The target is a CAP domain-containing protein from Priestia, possibly a single domain of it: MKSRSSKSKRIANSVTEYQSKKSRISKVSNSADFSFPHQSFQEQVVALVNVERKRPDIAPLMINLNLSKVANLKAADMRDNNYFSHYSPQYGTPFEMLKNFGGSYQYAAENIAAGYITPQAAFEGWKNSPSHYASMLNANYKYTGIGYVLGLESNRYKAYWVQLFKG

The starting nanobody, numbered sequentially along its chain: QVQLVESGGGLVQAGDSLRLSCAASGLTFSRYIMGWFRQAPGREREFVASISSDGTSPYGTDSVKGRFAISRDNAKNTMYLQMNSLKPEDTAVYYCAADRGDAGGGEVSYWGQGTQVTVSS

Co-folded model of the target and the binder:
Amino acid sequence: MKSRSSKSKRIANSVTEYQSKKSRISKVSNSADFSFPHQSFQEQVVALVNVERKRPDIAPLMINLNLSKVANLKAADMRDNNYFSHYSPQYGTPFEMLKNFGGSYQYAAENIAAGYITPQAAFEGWKNSPSHYASMLNANYKYTGIGYVLGLESNRYKAYWVQLFKG
Amino acid sequence: QVQLVESGGGLVQAGDSLRLSCAASGLTFSRYIMGWFRQAPGREREFVASISSDGTSPYGTDSVKGRFAISRDNAKNTMYLQMNSLKPEDTAVYYCAADRGDAGGGEVSYWGQGTQVTVSS
Repeated sequence: MKSRSSKSKRIANSVTEYQSKKSRISKVSNSADFSFPHQSFQEQVVALVNVERKRPDIAPLMINLNLSKVANLKAADMRDNNYFSHYSPQYGTPFEMLKNFGGSYQYAAENIAAGYITPQAAFEGWKNSPSHYASMLNANYKYTGIGYVLGLESNRYKAYWVQLFKG
Repeated sequence: QVQLVESGGGLVQAGDSLRLSCAASGLTFSRYIMGWFRQAPGREREFVASISSDGTSPYGTDSVKGRFAISRDNAKNTMYLQMNSLKPEDTAVYYCAADRGDAGGGEVSYWGQGTQVTVSS
């Protein structure tokens, strides 16, 4: 039996936010209990992004583990609730998710993709999209995190990706 | 029609080697990133290794680095996984994957049907 899913790939326009610095109490649950099932994917995507940042002499992004947990929460939310959008019906915008789970920031952005099953393909999909590529090169971001989940049989897409940026 | 057909699996002893092949048809192979995933019973499918479309950028997960090597031959539309120093925890069904980066295009990703690798202690 051949059960390959023939699903299209998608990316959404990148979204960004600047917000003035405000005192915000953000409770992040115990991060020691989170696992990153695809740690090597995160490292590969971030290494590829940092090659691109080196060319215009922009400082490399540093992996932030809590940001990766938030990115993975978003990827799982899209998988489990069968949607593809920066807006989560459960968690709101990416910036609401960051305020609630991801700690403080002055600048933030989110790139999402679906259907790509390898880290290099997801990276290339974003690189070939001007708005997503601009997020990768934005000098205001200092930290990044990668979320990745494989799709279920019931999902339209074989995999879901989230990259969060903050500075 | 796109087909990815894995071969080279089997039953071996710990410490042995195997070489998996994935023959691709129905796609322009040289435009695809190729990869290997594996799935043990009761576990989620996990990434093993991938290789860029031109074959110059291989990458593998930490648990297989130094033991497995990925390669491809674009003239033969075939990808390979050389698996050395096999361990019982490498026991899984191994799936070929074909993937391609594009900016919101209609391109799809593909899975193969899988080949069983069993490593006895």

None of these binders was made or assayed, so all structures and effects on binding are predictions.

The first mutant combined Arg100Val and Gly101Tyr in CDR3. Arg100 had hydrogen-bonded through its backbone to target Lys9, while Gly101 lay lightly against the target around Tyr116, Ala121 and Glu124. Predicted affinity fell sharply, and no reliable binding mode emerged. A tyrosine ring may not have fitted in glycine's space, though either substitution could have been responsible.

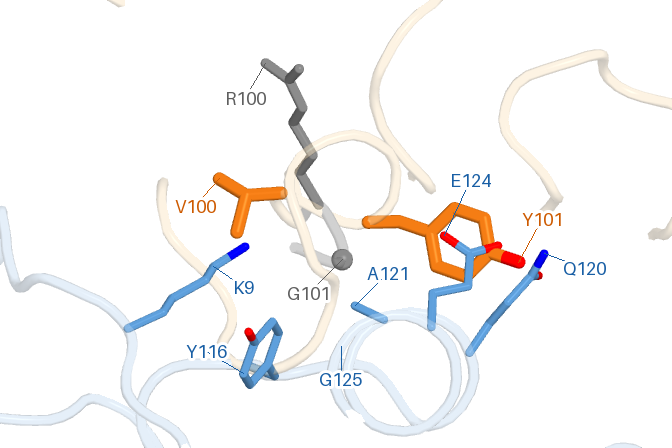
Gly101Tyr and Arg100Val overlaid on the starting pose near target Lys9, Tyr116 and Glu124, with old side chains gray, new ones orange and target residues blue. The close-ups each come from a single predicted structure, whose polar contacts are dashed; some don't hold up in repeat predictions, and the text doesn't count them.

Next, Gly101Asn was paired with Ser109Val, also in CDR3. Ser109 had rested against target Ile117 and hydrogen-bonded to Lys158 and the Gly115 backbone. The pair was predicted to destabilize the complex severely, leaving its geometry uncertain. Valine lacks serine's hydroxyl and asparagine restricts a backbone more than glycine, so both were plausible culprits.

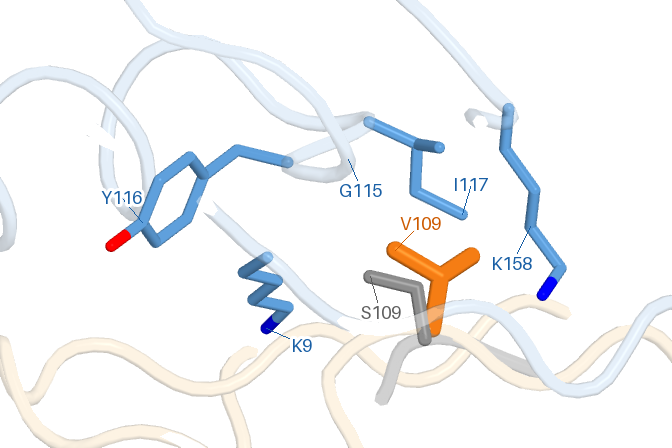
Ser109Val overlaid on the starting pose beside target Gly115, Ile117 and Lys158.

Gly105His and Val108Arg changed two CDR3 residues that had, respectively, grazed target Lys9 and leaned on target Lys7. Predicted affinity rose, and this mutant became the template. His105 now lay against Lys7, while Arg108 sat near the like-charged target Lys158. The histidine contact may have outweighed some repulsion, but neither substitution was tried alone.

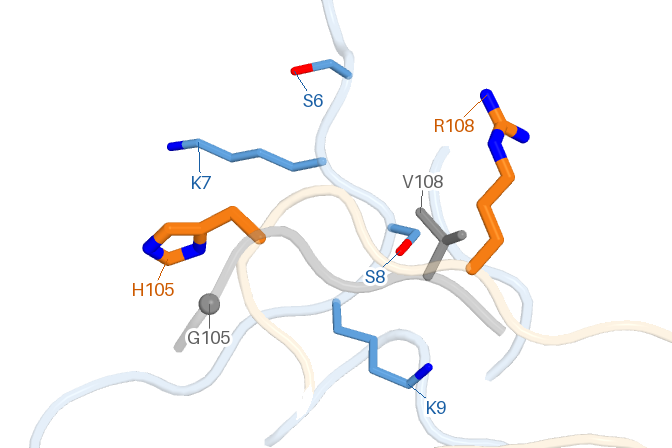
Val108Arg and Gly105His with target residues Ser6 through Lys9.

Arg100Leu replaced a residue that, in the new template, only brushed target Lys9, Tyr116 and Ala121. It was computed to be unfavorable. Leu100 made a backbone hydrogen bond to Lys9, so the contacts did not explain the decline.

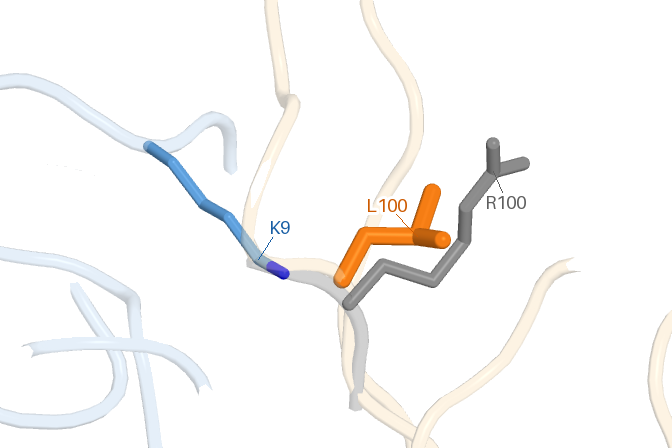
Arg100Leu next to target Lys9.

In CDR2, Ser50Gly removed a side chain in faint contact with target Gln44 and Gln120. The result was a large drop in predicted affinity. Gly50 made no lasting contact, the nanobody shifted, and its framework Phe47 came away from Gln44. Serine may have helped hold this face of the binder in shape.

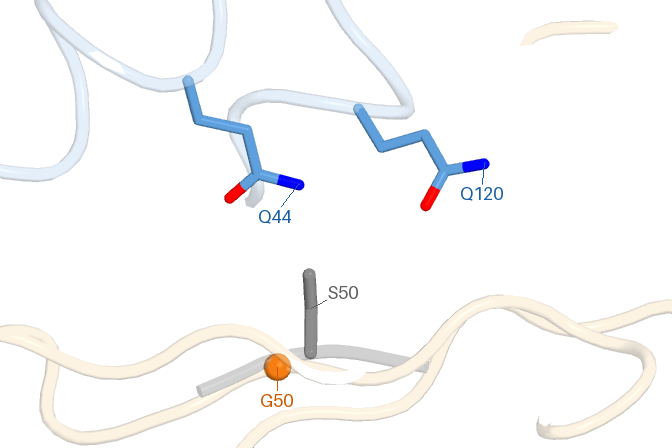
Ser50Gly near target Gln44 and Gln120.

The sixth mutant carried Ile33Thr in CDR1 and Tyr59Arg in CDR2. Ile33 had sat against Gln120 and Ala121 on one target helix, and Tyr59 against Gln44 on another. Together they were computed to be highly unfavorable, with no dependable pose. Both made a packing residue more polar, which may have suited these surfaces poorly.

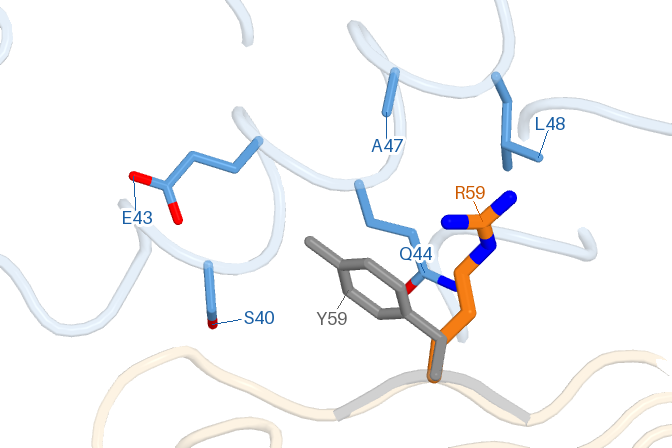
Tyr59Arg overlaid on the template's pose near target Ser40, Glu43, Gln44 and Leu48.

Tyr59Arg then appeared with His105Thr, altering the residues that met target Gln44 and Lys7, respectively. Predicted affinity fell steeply, and the binder could not be placed with confidence. Arg59 was common to this mutant and the previous one, which made it suspect without clearing its partners.

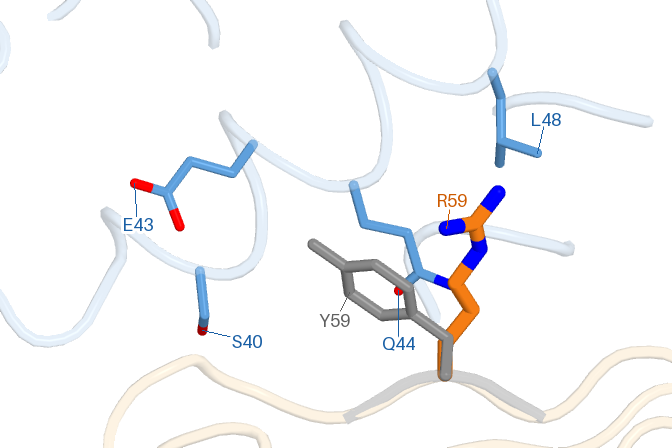
Tyr59Arg superimposed on the template's pose beside target Glu43, Gln44 and Leu48.

Ser52Arg in CDR2 was combined with Ala103Ile in CDR3. Ser52 had just reached target Gln120, and Ala103 had no persistent contact. The complex was predicted to be much less stable, and its arrangement was unresolved. Both side chains grew, so crowding was possible at either site.

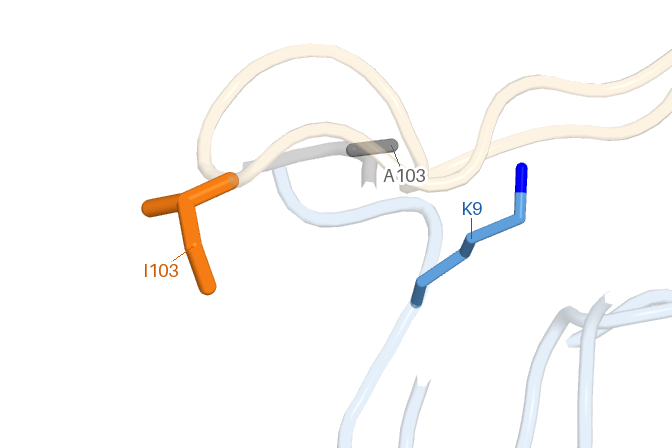
Ala103Ile overlaid on the template's pose near target Lys9.

Asp99Val and Gly106Phe both lay in CDR3. Gly106 had made no regular contact, whereas Asp99 formed a salt bridge with target Lys9, nestled against Tyr116, Ile117, Thr118 and Ala121, and hydrogen-bonded to the Thr118 side chain and the Ile117 and Thr118 backbone. This mutant was computed to be strongly unfavorable and had no credible pose. Valine can replace neither the charge nor the hydrogen bonds of a carboxylate, which was the likeliest cause, although Phe106 may have contributed.

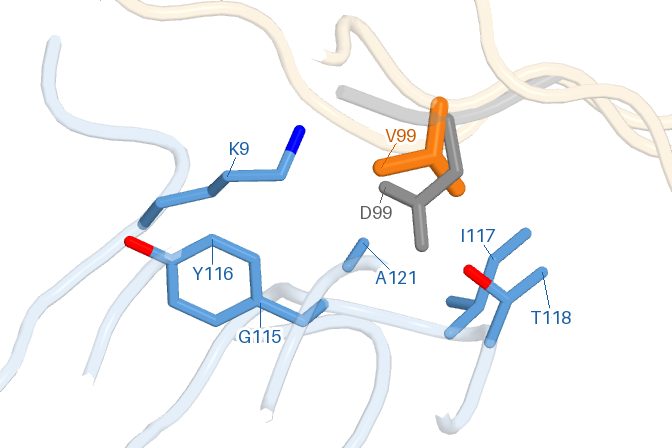
Asp99Val overlaid on the template's pose among target Lys9, Tyr116, Ile117 and Thr118.

Ser52Ile, on its own, changed the serine that skimmed target Gln120. Predicted affinity dropped heavily, and no trustworthy complex was obtained. So light a contact hardly accounted for this; the position may have needed a small side chain for clearance or for the shape of CDR2.

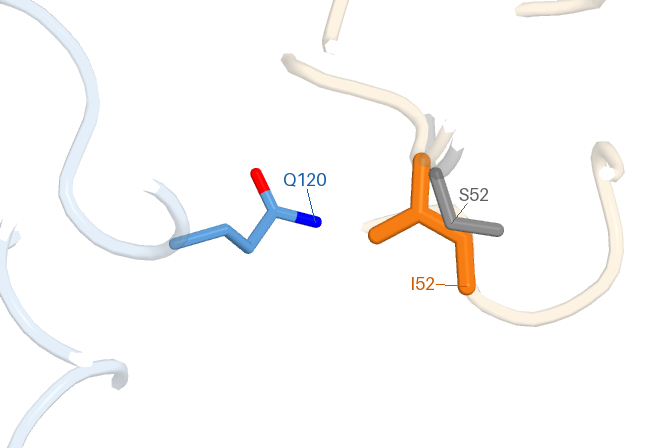
Ser52Ile beside target Gln120.

Ile33Val shortened the side chain lying on target Gln120 and Ala121, while Arg100Tyr put a ring at a position loosely touching target Lys9, Tyr116 and Ala121. The combination was predicted to destabilize the complex greatly, and the pose was uncertain. Looser packing at 33 or a poor fit at 100 could each have explained it.

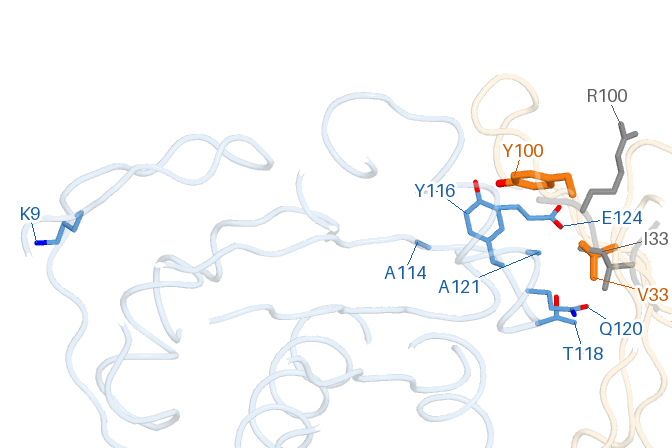
Ile33Val and Arg100Tyr near target Lys9, Tyr116, Gln120 and Ala121.

Ser52Arg was then tried alone, again replacing the slight contact with target Gln120. It was computed to be very unfavorable, with no well-defined binding mode. Arginine was therefore enough to account for the eighth mutant's result. Since a charged and a hydrophobic replacement both fared badly, size seemed the more likely problem.

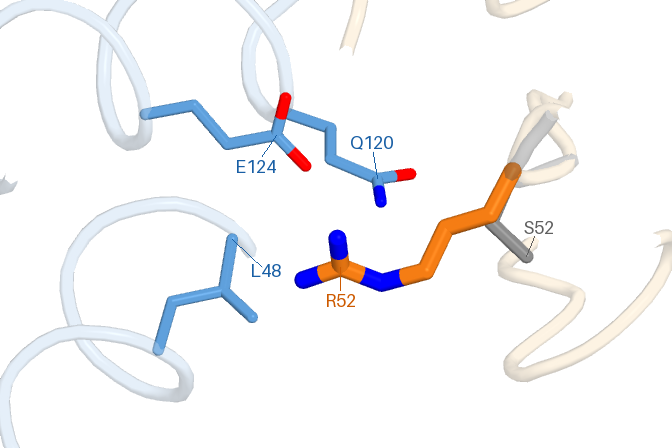
Ser52Arg overlaid on the template's pose near target Leu48, Gln120 and Glu124.

Tyr59Ile exchanged the ring resting on target Gln44 for a branched aliphatic side chain. Predicted affinity rose substantially, and this mutant became the template, retaining His105 and Arg108. The nanobody shifted, and Ile59 fitted against target Phe41, Gln44, Pro119 and Gln120, spanning both helices. Binder Phe37 gained contact with target Ile117, binder Ser50 met target Thr118, and binder Glu44 formed a salt bridge with target Arg79. Binder Phe47 left target Gln44, and binder Asp62 moved away from the like-charged target Glu43. The compact hydrophobic side chain probably allowed a closer seating than tyrosine had.

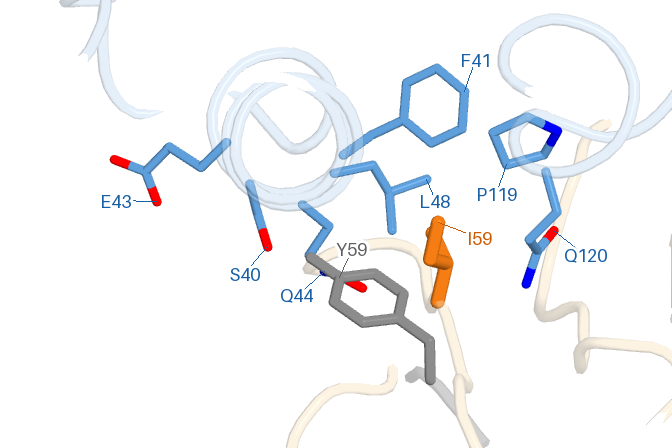
Tyr59Ile among target Phe41, Gln44, Pro119 and Gln120.

The following mutant joined Ile33Ala to the reversion Ile59Tyr. Ile33 had covered target Thr118, Gln120 and Ala121, and Ile59 the patch around target Phe41 and Pro119. A steep fall in predicted affinity followed, with no convincing pose. The previous template also had Tyr59 yet adopted a defined pose, and differed only at 33, suggesting that alanine there removed important packing.

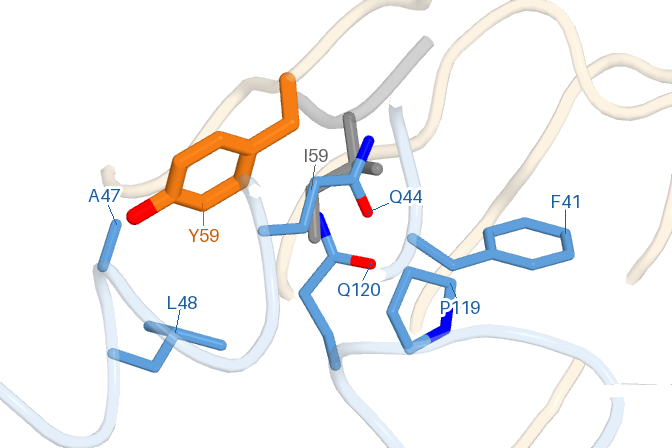
Ile59Tyr near target Phe41, Gln44, Pro119 and Gln120.

Arg100Ser came with Ser109Ala. Arg100 had made a backbone hydrogen bond to target Lys9; Ser109 had hydrogen-bonded to target Gly115 and Lys158 and lain against Ile117 and Lys158. The pair was computed to be markedly unfavorable. Both new residues kept their backbone hydrogen bonds, and Ala109 still touched Ile117, but it lost the Gly115 bond and the packing against Lys158. The pose moved, and binder Ser50 lost its backbone bond to target Gln120. The missing hydroxyl was a plausible cause, though losing Arg100 may also have mattered.

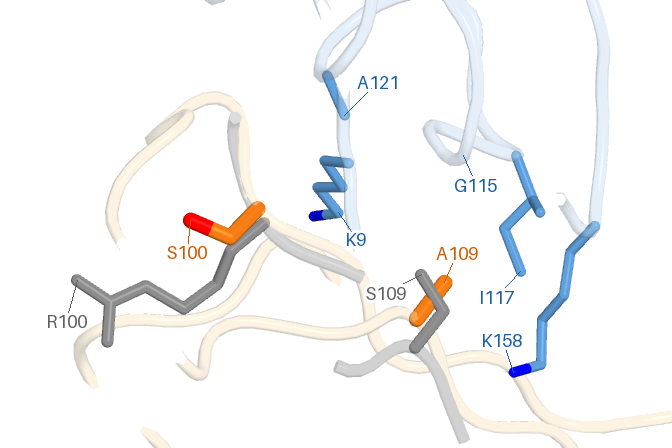
Ser109Ala and Arg100Ser with target Lys9, Gly115, Ile117 and Lys158.

Asp102Asn neutralized a CDR3 residue with no consistent target contact in the template. It was predicted to destabilize the complex considerably. Asn102 only grazed target Glu124 and Asn128, but the binder shifted: its Ile59 left target Phe41, and its Asp62 moved off target Ser40 and back near Glu43. The local contacts offered no explanation, though the charge may have helped shape the loop.

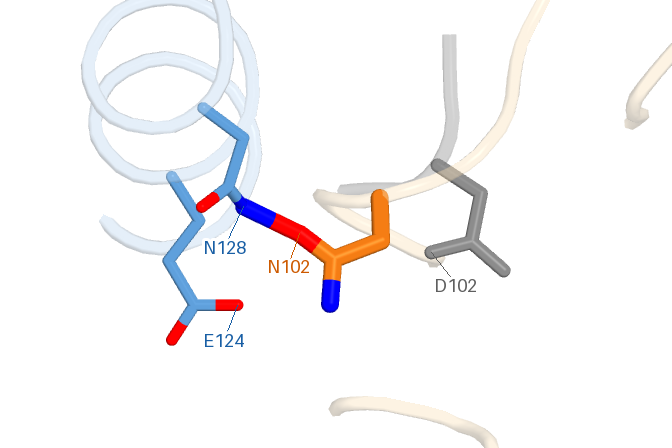
Asp102Asn near target Glu124 and Asn128.

The best design overall was the thirteenth mutant, carrying Tyr59Ile, Gly105His and Val108Arg. Its interface was modelled with confidence, and its predicted affinity was far above that of the starting nanobody.

Its sequence: QVQLVESGGGLVQAGDSLRLSCAASGLTFSRYIMGWFRQAPGREREFVASISSDGTSPIGTDSVKGRFAISRDNAKNTMYLQMNSLKPEDTAVYYCAADRGDAGHGERSYWGQGTQVTVSS

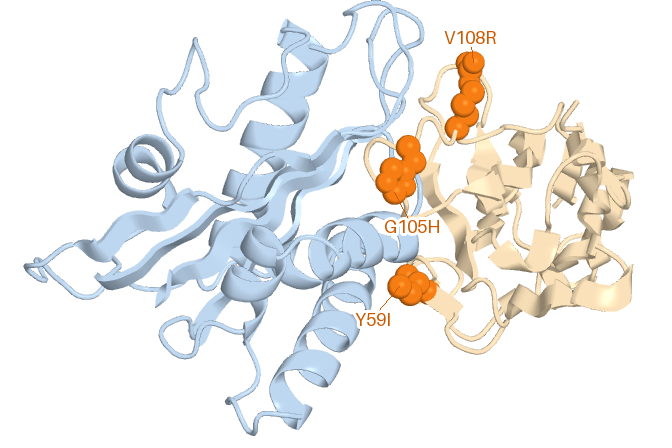
The final complex, with the target pale blue, the binder pale orange and side chains that differ from the start as orange spheres.

Overall, the predictions favored hydrophobic coverage of the target's Ile117 to Ala121 stretch and neighboring Phe41. Isoleucine at binder position 59 gave the clearest gain, and Ile33 covered target Thr118, Gln120 and Ala121. Framework Phe37, Phe47 and Trp111, which were never varied, supplied aromatic packing around target Phe41, Ile117 and Pro119.

The favored polar anchors were a carboxylate at binder 99 for target Lys9 and the Ile117–Thr118 backbone, and small hydroxyl side chains at 50 and 109 for target Gln120 and Gly115. Binder Glu44 added a salt bridge to target Arg79. The evidence for Asp99 and Ser109 came from their contacts and from double mutants. His105 and Arg108 helped as a pair, though neither held a firm contact in the final model.

The predictions argued against bulk at binder position 52, glycine at 50, leucine at 100 and asparagine at 102, and, less certainly, against shrinking Ile33, enlarging Gly101 or placing arginine at 59. Several of these positions had little direct contact with the target, so a light contact was no sign that a residue was free to change.